# A helical minibinder on an L10-interacting MYB domain-containing protein

The starting design is a 68-residue minibinder that lays its first and third helices against a helical stretch near the target's C-terminus. The target is an L10-interacting MYB domain-containing protein from Andropogoneae, possibly just one domain of it.

Target sequence: MPEIDWNIENTRILCGLMAEQVEKGNRPNTFLNSVGYAEVEKEFKDRTGIVLTKNQIKNKWDKLKEDFKAWRKLTTMQTGIGWNNGTINMDDEWWKKARADFPECGKFRKQPLQNEDELAICFQGIVTMDTFRDSLATSIALAWN

Starting binder: PSKEFKKMAKKTHKLHVKYFESTKGQLSDKDRKEIERLLKALKDDSLTAQQILDKRMAIVDIFEKYNQ

Co-folded model of the target and the binder:
Amino acid sequence: MPEIDWNIENTRILCGLMAEQVEKGNRPNTFLNSVGYAEVEKEFKDRTGIVLTKNQIKNKWDKLKEDFKAWRKLTTMQTGIGWNNGTINMDDEWWKKARADFPECGKFRKQPLQNEDELAICFQGIVTMDTFRDSLATSIALAWN
Amino acid sequence: PSKEFKKMAKKTHKLHVKYFESTKGQLSDKDRKEIERLLKALKDDSLTAQQILDKRMAIVDIFEKYNQ
């Protein structure tokens, strides 16, 4: 199967289409339902000429979710974050610690999360619940010690 | 409870309060009042670790009902 060129424009279009389907109620759990996938496939083809399979949409959805999760962990669980022109302005030691705690966050040193508003529509509730369940699991482990 | 447990409980409390404030307009009156009661009860320094965990789980279960 040929690789999809997930350039900036195609990614922006996909994020917008996914967010629209979530707002319409076509994400009942953690993924788009069949109506949501069909609409994304159709509209993406109409706008780009590219035909995505369901698996390609799902794979990109999952990757975008992990990017959003890493961004949220980086920006909400760290203290004293400095900002410069929309990027995180912190020293090498801060980034070394951040990468040790959140291995996927290193890419955000050069560029912040793109399409954040659309990704929040898609993933904020899912990632928030994951965070709450992780916090409880940690607290349970600490209670046993 | 241990010092480490108390530190994590404090972080968790801040997260639950922040999320509650952002979502409370969407909650039923019953669920909103129950979360308020649980958050208030969690300020009691004499709670055991298990009592803290039970109350946190109850709050998360309510949040999950409104997860979109």

All the structures here are predicted, and every binding outcome is computed from them rather than measured.

Target F132 lies between the two binder helices, met by H16 and Y19 from helix 1 and by V60 and F63 from helix 3. Toward one end, binder F5, M8 and L53 cover the region around target S139. Toward the other, binder E64 forms a salt bridge with target R133, and the tail reaches target G125, M129 and R27. Each variant is built on the best design so far, the baseline, and compared with it.

## The ends of the interface and the F132 patch

With S2N/L53W/R56Y/N67D, the predicted interaction suffers badly. In the baseline, binder S2 and R56 only graze target L142 and L136, L53 rests on target S139 and I140, and N67 on target G125 and M129. The variant has no reliable placement, so its new contacts are unknown. Two aromatic rings may crowd helix 3, but the mutations cannot be judged separately.

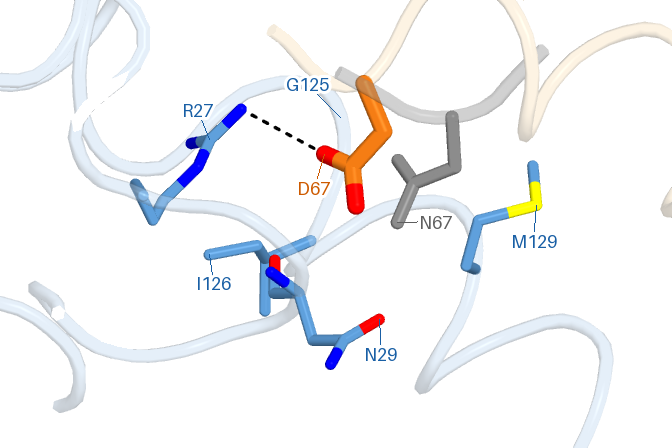
N67D near target R27, N29, G125, I126 and M129, with the old side chain gray, the new one orange and target residues blue. Only one of the repeated predictions is pictured each time, with dashes for its possible hydrogen bonds; some don't hold up in repeat predictions, and the text doesn't count them.

The binder bearing H16W is predicted to engage the target less tightly than the baseline does. H16 lies against target F132, and with the larger indole there the complex becomes uncertain. Tryptophan may be hard to accommodate in this particular arrangement.

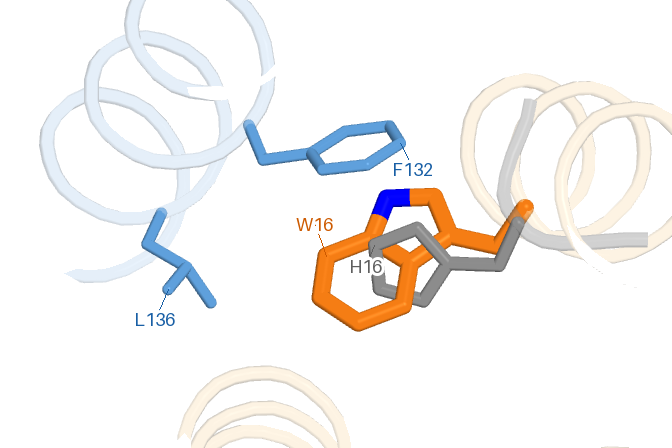
H16W beside target F132 and L136, with the variant laid onto the earlier design's pose.

F5Y/N67T likely makes a looser binder. F5 sits on target S139, L142 and A143, a mostly nonpolar patch that might not suit a tyrosine hydroxyl, while threonine puts a branched side chain where N67 meets target G125 and M129. Without a dependable pose, either could be responsible.

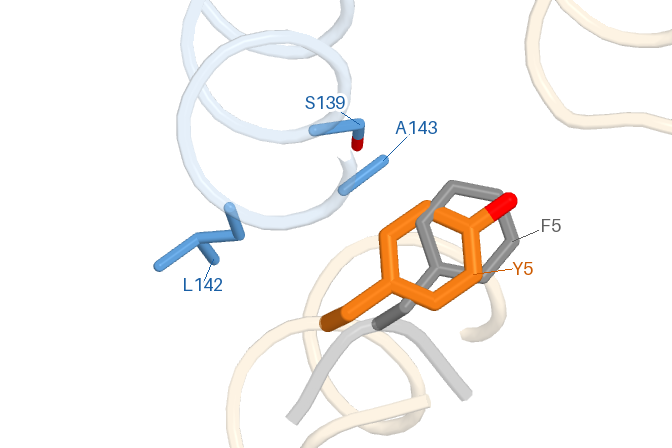
F5Y beside target S139, L142 and A143.

The model says N67R greatly strengthens the interface. The arginine keeps asparagine's contacts with target G125 and M129, adds target I126, and hydrogen-bonds to the backbone of target N29. Its reach apparently outweighs having a like charge, target R27, close by. This variant becomes the baseline.

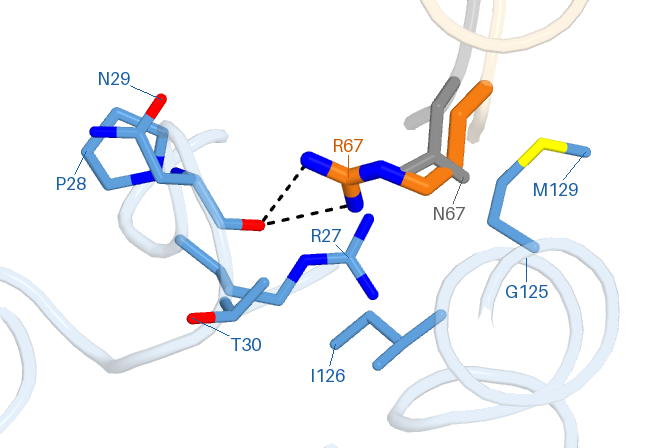
N67R among target R27, P28, N29, T30, G125, I126 and M129.

The computed interaction suffers heavily with K14R/F63M, which cannot be placed with any certainty. K14 has no consistent partner in the baseline, whereas F63 lies on target M129 and F132. Trading that ring for a flexible methionine is the more obvious suspect, though it is not tested alone.

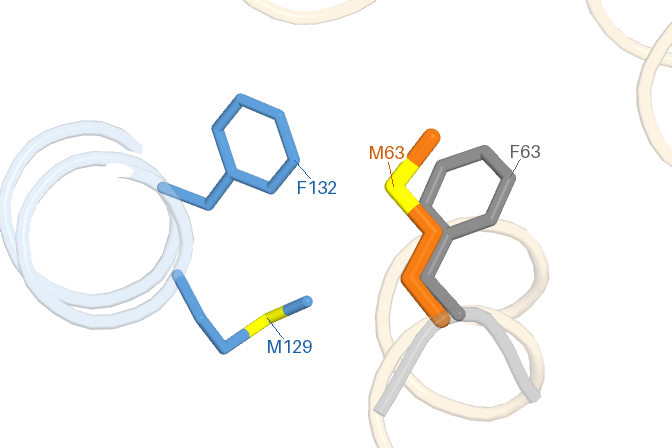
F63M beside target M129 and F132.

Bearing H16W, now alongside R67, the binder is predicted to hold the target far less tightly. Replacing the histidine that meets target F132 again leaves the pose unresolved, so the arginine in the tail does not rescue this mutation.

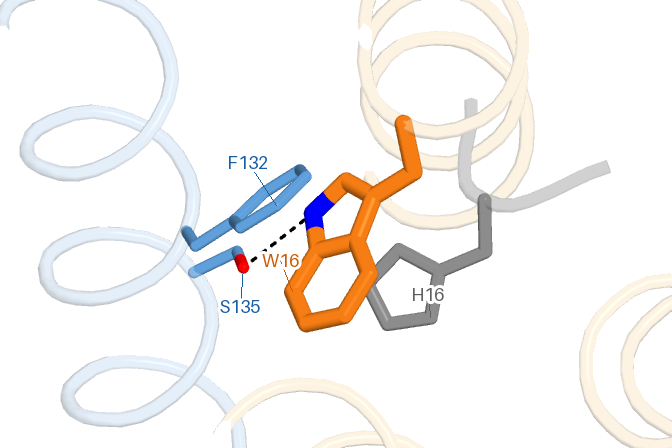
H16W beside target F132 and S135.

## The far end of helix 1

H16W/F20Y/S22Y/R67N likely yields a tighter binder, and the pose shifts. W16 now lies on target F132 and S135 and hydrogen-bonds to the serine. S22 had no regular partner, but Y22 reaches target R72 and Q124 and hydrogen-bonds to target T76. Y20 just brushes target F132, and N67 retains only glancing contacts.

Elsewhere, binder K14 picks up the backbone of target T76 and L15 meets target T131, while the salt bridge from binder D61 to target R133 is lost. No one mutation can take the credit, but the shift may explain why a tryptophan that twice did poorly alone now fits. All four mutations are carried forward.

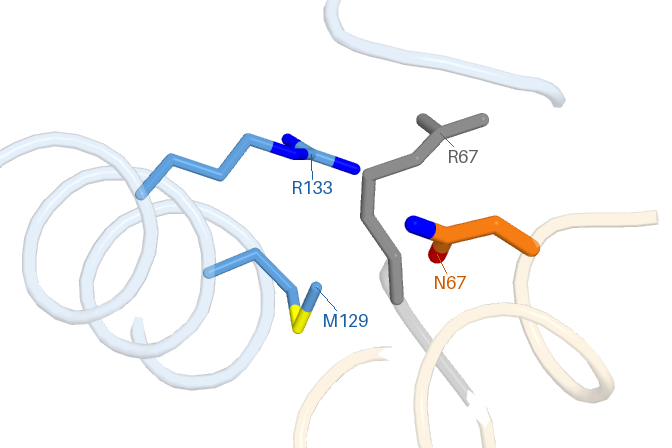
R67N near target M129 and R133, with the old binder laid onto the new pose.

In the model, Y20H weakens the interface sharply and leaves no trustworthy pose. Y20 makes only a marginal contact with target F132, so the contacts do not explain a loss this large.

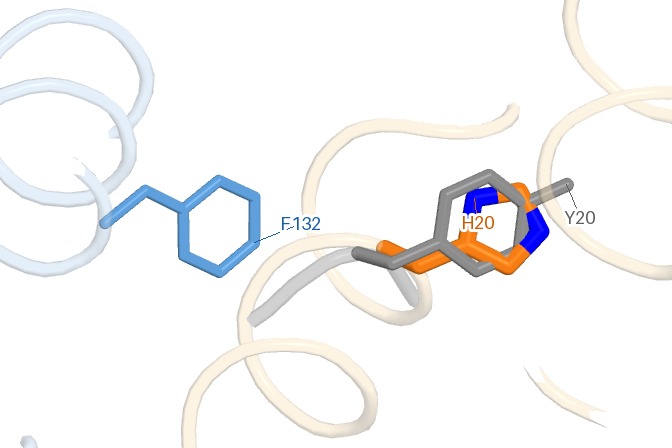
Y20H near target F132, with the variant laid onto the earlier design's pose.

The predicted interaction suffers greatly with Y19S. The tyrosine spans target T76, T128, T131 and F132. Serine still touches T128 and F132, and there is a backbone hydrogen bond to T128, but it no longer reaches the other two threonines. Binder K14 and T23 also lose their hydrogen bonds to the target. The ring probably fills space that helps seat this whole end of the helix.

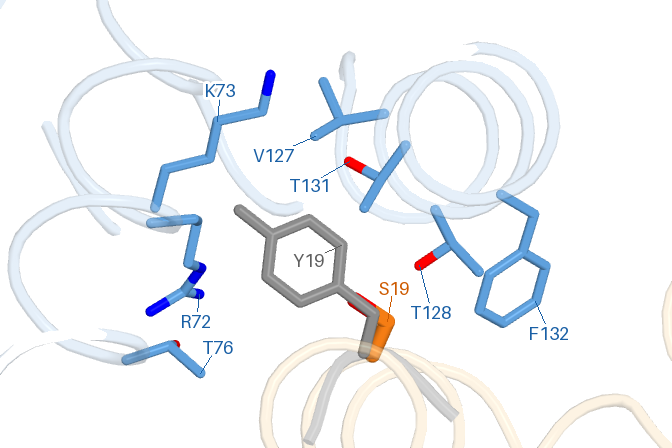
Y19S among target R72, K73, T76, V127, T128, T131 and F132.

The binder carrying F5L/T23N is expected to engage less tightly than the baseline. N23 preserves the threonine's packing and hydrogen bond with target T128, but L5 gives up the phenylalanine's hold on target S139, L142 and A143. Binder A49 gains contact with the latter two, and K14 loses its bond to target T76. The smaller side chain at position 5 seems the likelier cause.

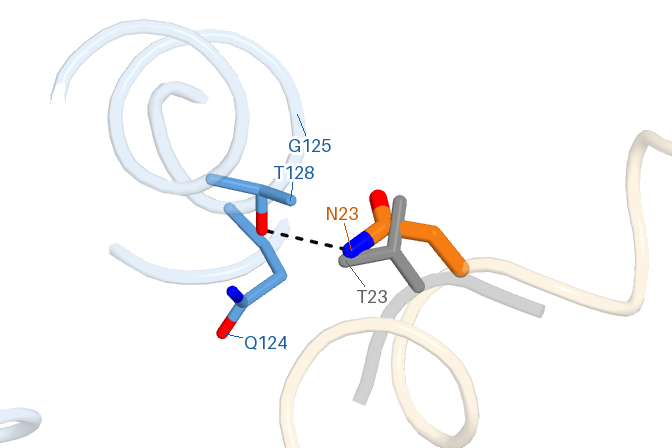
T23N beside target Q124, G125 and T128.

W16D/V60L likely makes a much looser binder, with no clear docking position. Both original residues lie on target F132, with W16 also on target S135 and V60 on target L136. Aspartate would replace a broad ring with a charge beside a hydrophobic surface, and leucine could crowd the same patch.

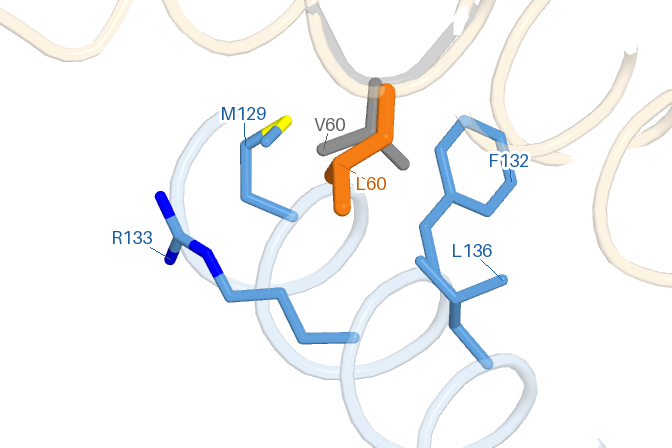
V60L among target M129, F132, R133 and L136, with the variant laid onto the earlier design's pose.

According to the model, W16Y/Y19F/Y20F/Y22S severely weakens the interface, and the binder's position becomes doubtful. All four aromatics in this stretch change together. Serine is too short to copy Y22's packing on target R72 and Q124, and tyrosine may not reproduce W16's bond to target S135, but the blame cannot be divided.

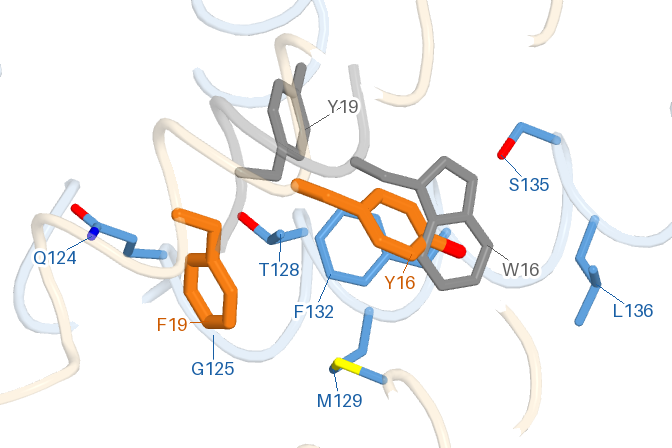
Y19F and W16Y near target Q124, G125, T128, M129, F132, S135 and L136.

## Helix 3 and the contacts around S135 and M77

With L53A/R56K, the predicted interaction benefits. L53 touched only target I140, whereas the smaller A53 meets both S139 and I140. K56 keeps arginine's hydrogen bond to target S135, adds one to S139, and lies along L136. Binder A49 and Q50 gain target A143, and K11 gains target M77, although P1, F5 and M8 lose contacts. Less bulk plausibly lets helix 3 settle closer. The pair enters the baseline together.

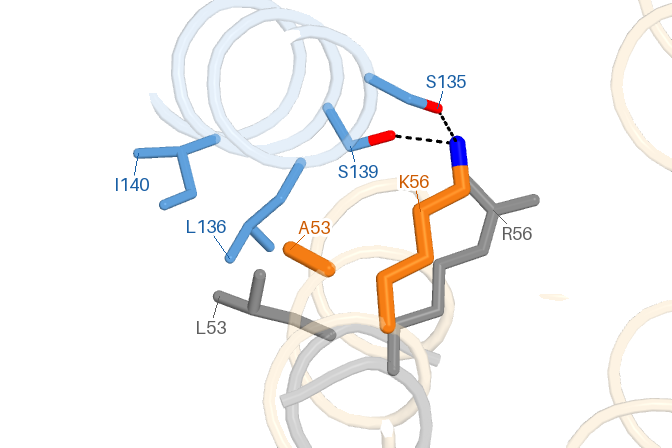
L53A and R56K against target S135, L136, S139 and I140.

The binder with T12G/L15I/I52V/K56E is predicted to bind far less tightly, and no convincing complex emerges. T12 and I52 only skim the target, but L15 nestles among target K73, T76, M77 and T131, and K56 bonds to target S135 and S139. Glutamate cannot donate those bonds as lysine does, isoleucine reshapes the packing, and glycine may destabilize helix 1. Any of these could contribute.

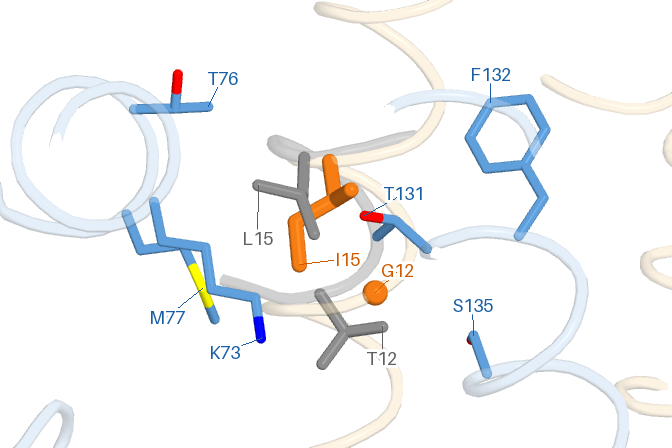
L15I and T12G near target K73, T76, M77, T131, F132 and S135, with the variant laid onto the earlier design's pose.

W16M/K56Y/E64Y/Q68Y likely loosens binding a great deal, again without a credible pose. Q68 has no stable contact to lose, but the other mutations remove the indole on target F132, the lysine bonded to target S135 and S139, and the carboxylate paired with target R133. The new side chains presumably cannot replace that mix of packing and polar pairing.

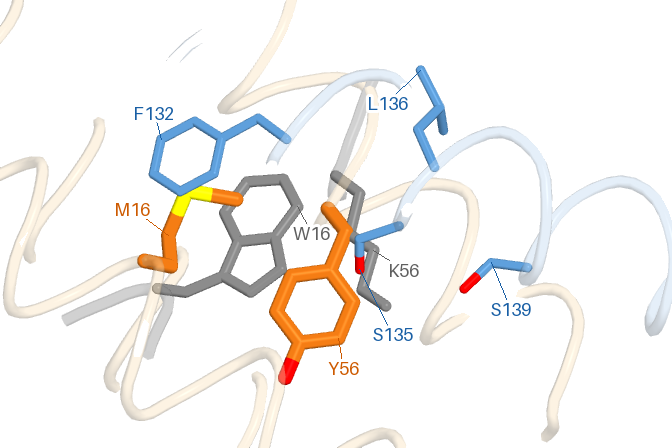
W16M and K56Y near target F132, S135, L136 and S139, with the variant laid onto the earlier design's pose.

The model has M8E/K11R/K14T/I59F weakening the interface considerably. R11 retains lysine's contact with target M77 and salt bridge with target D101, and F59 still lies on target F132. However, T14 loses lysine's bond to the backbone of target T76, and E8 gives up a faint contact with target M77. Binder Y19 and T23 lose their hydrogen bonds too, suggesting that helix 1 is less well seated.

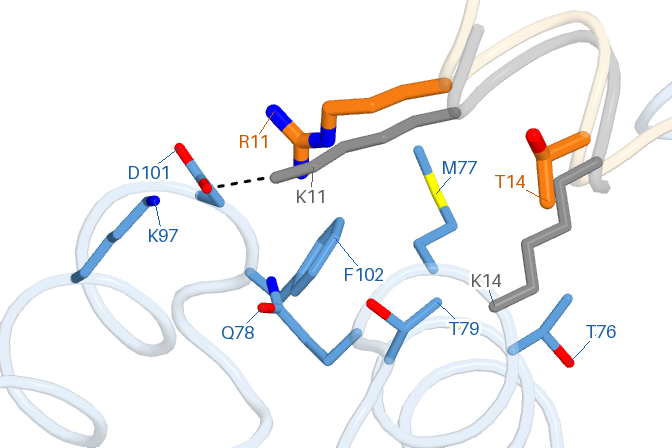
K11R and K14T near target T76, M77, Q78, T79, K97, D101 and F102.

With Y19F, the predicted interaction is essentially unaffected. Phenylalanine keeps the packing on target R72, T128, T131 and F132 and adds V127, while the hydrogen bond to the backbone of target K73 disappears. Set beside Y19S, this suggests that the ring matters more than the hydroxyl. The baseline keeps Y19.

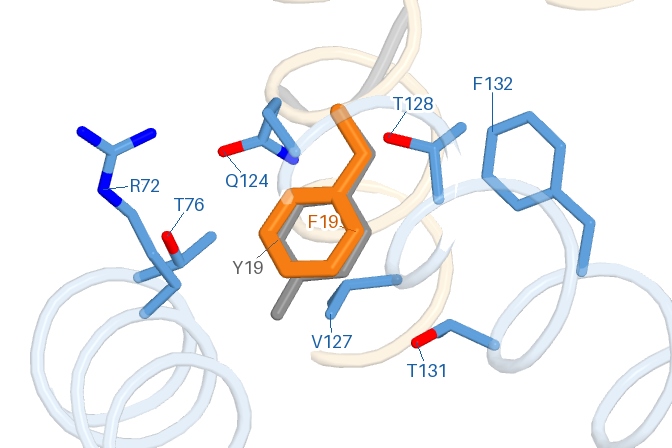
Y19F among target R72, T76, Q124, V127, T128, T131 and F132.

## The complex as a whole

The best design carries H16W/F20Y/S22Y/L53A/R56K, with position 67 back at asparagine. It is predicted to bind far better than the starting design, and its interface is modelled with confidence.

Final binder: PSKEFKKMAKKTHKLWVKYYEYTKGQLSDKDRKEIERLLKALKDDSLTAQQIADKKMAIVDIFEKYNQ

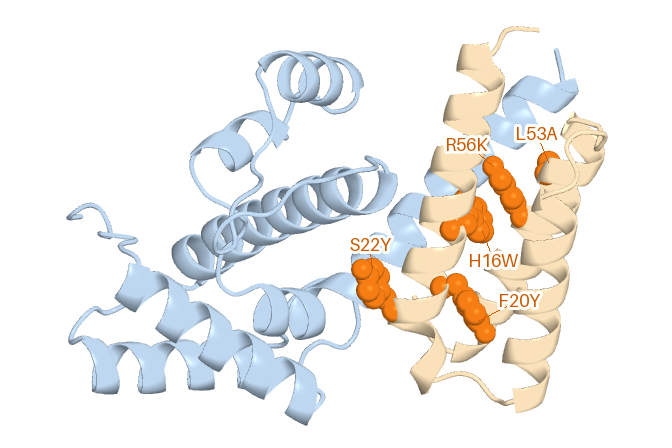
The whole final complex, with the target pale blue, the binder pale orange and the side chains that differ from the start shown as orange spheres.

## What the target wants

The predictions favor a hydrophobic enclosure around target F132, built from binder W16, Y19, I59, V60 and F63, with M57 on neighboring target L136. Position 19 needs a ring, and either tyrosine or phenylalanine serves. Tryptophan at 16 is favored only in company with the mutations that shift the pose, among them Y20 and Y22, the latter reaching target R72 and Q124.

On helix 3, they favor a small residue at 53, facing target S139 and I140, together with a lysine at 56 that can bond to target S135 and S139. Around the rim, the best model pairs binder K11 with target D101 and binder E64 with target R133, bonds binder K14 and T23 to target T76 and T128, and packs binder L15 near target M77. Arginine at 67 helps in the earlier pose, but the best design does without it.

The clearest things to avoid are serine at 19, histidine at 20, and tryptophan at 16 on its own. Bulky aromatics at 53 and 56, acidic residues at 16 or 56, and replacements for F5, K14 or F63 also look unfavorable, though that evidence comes only from combined mutations.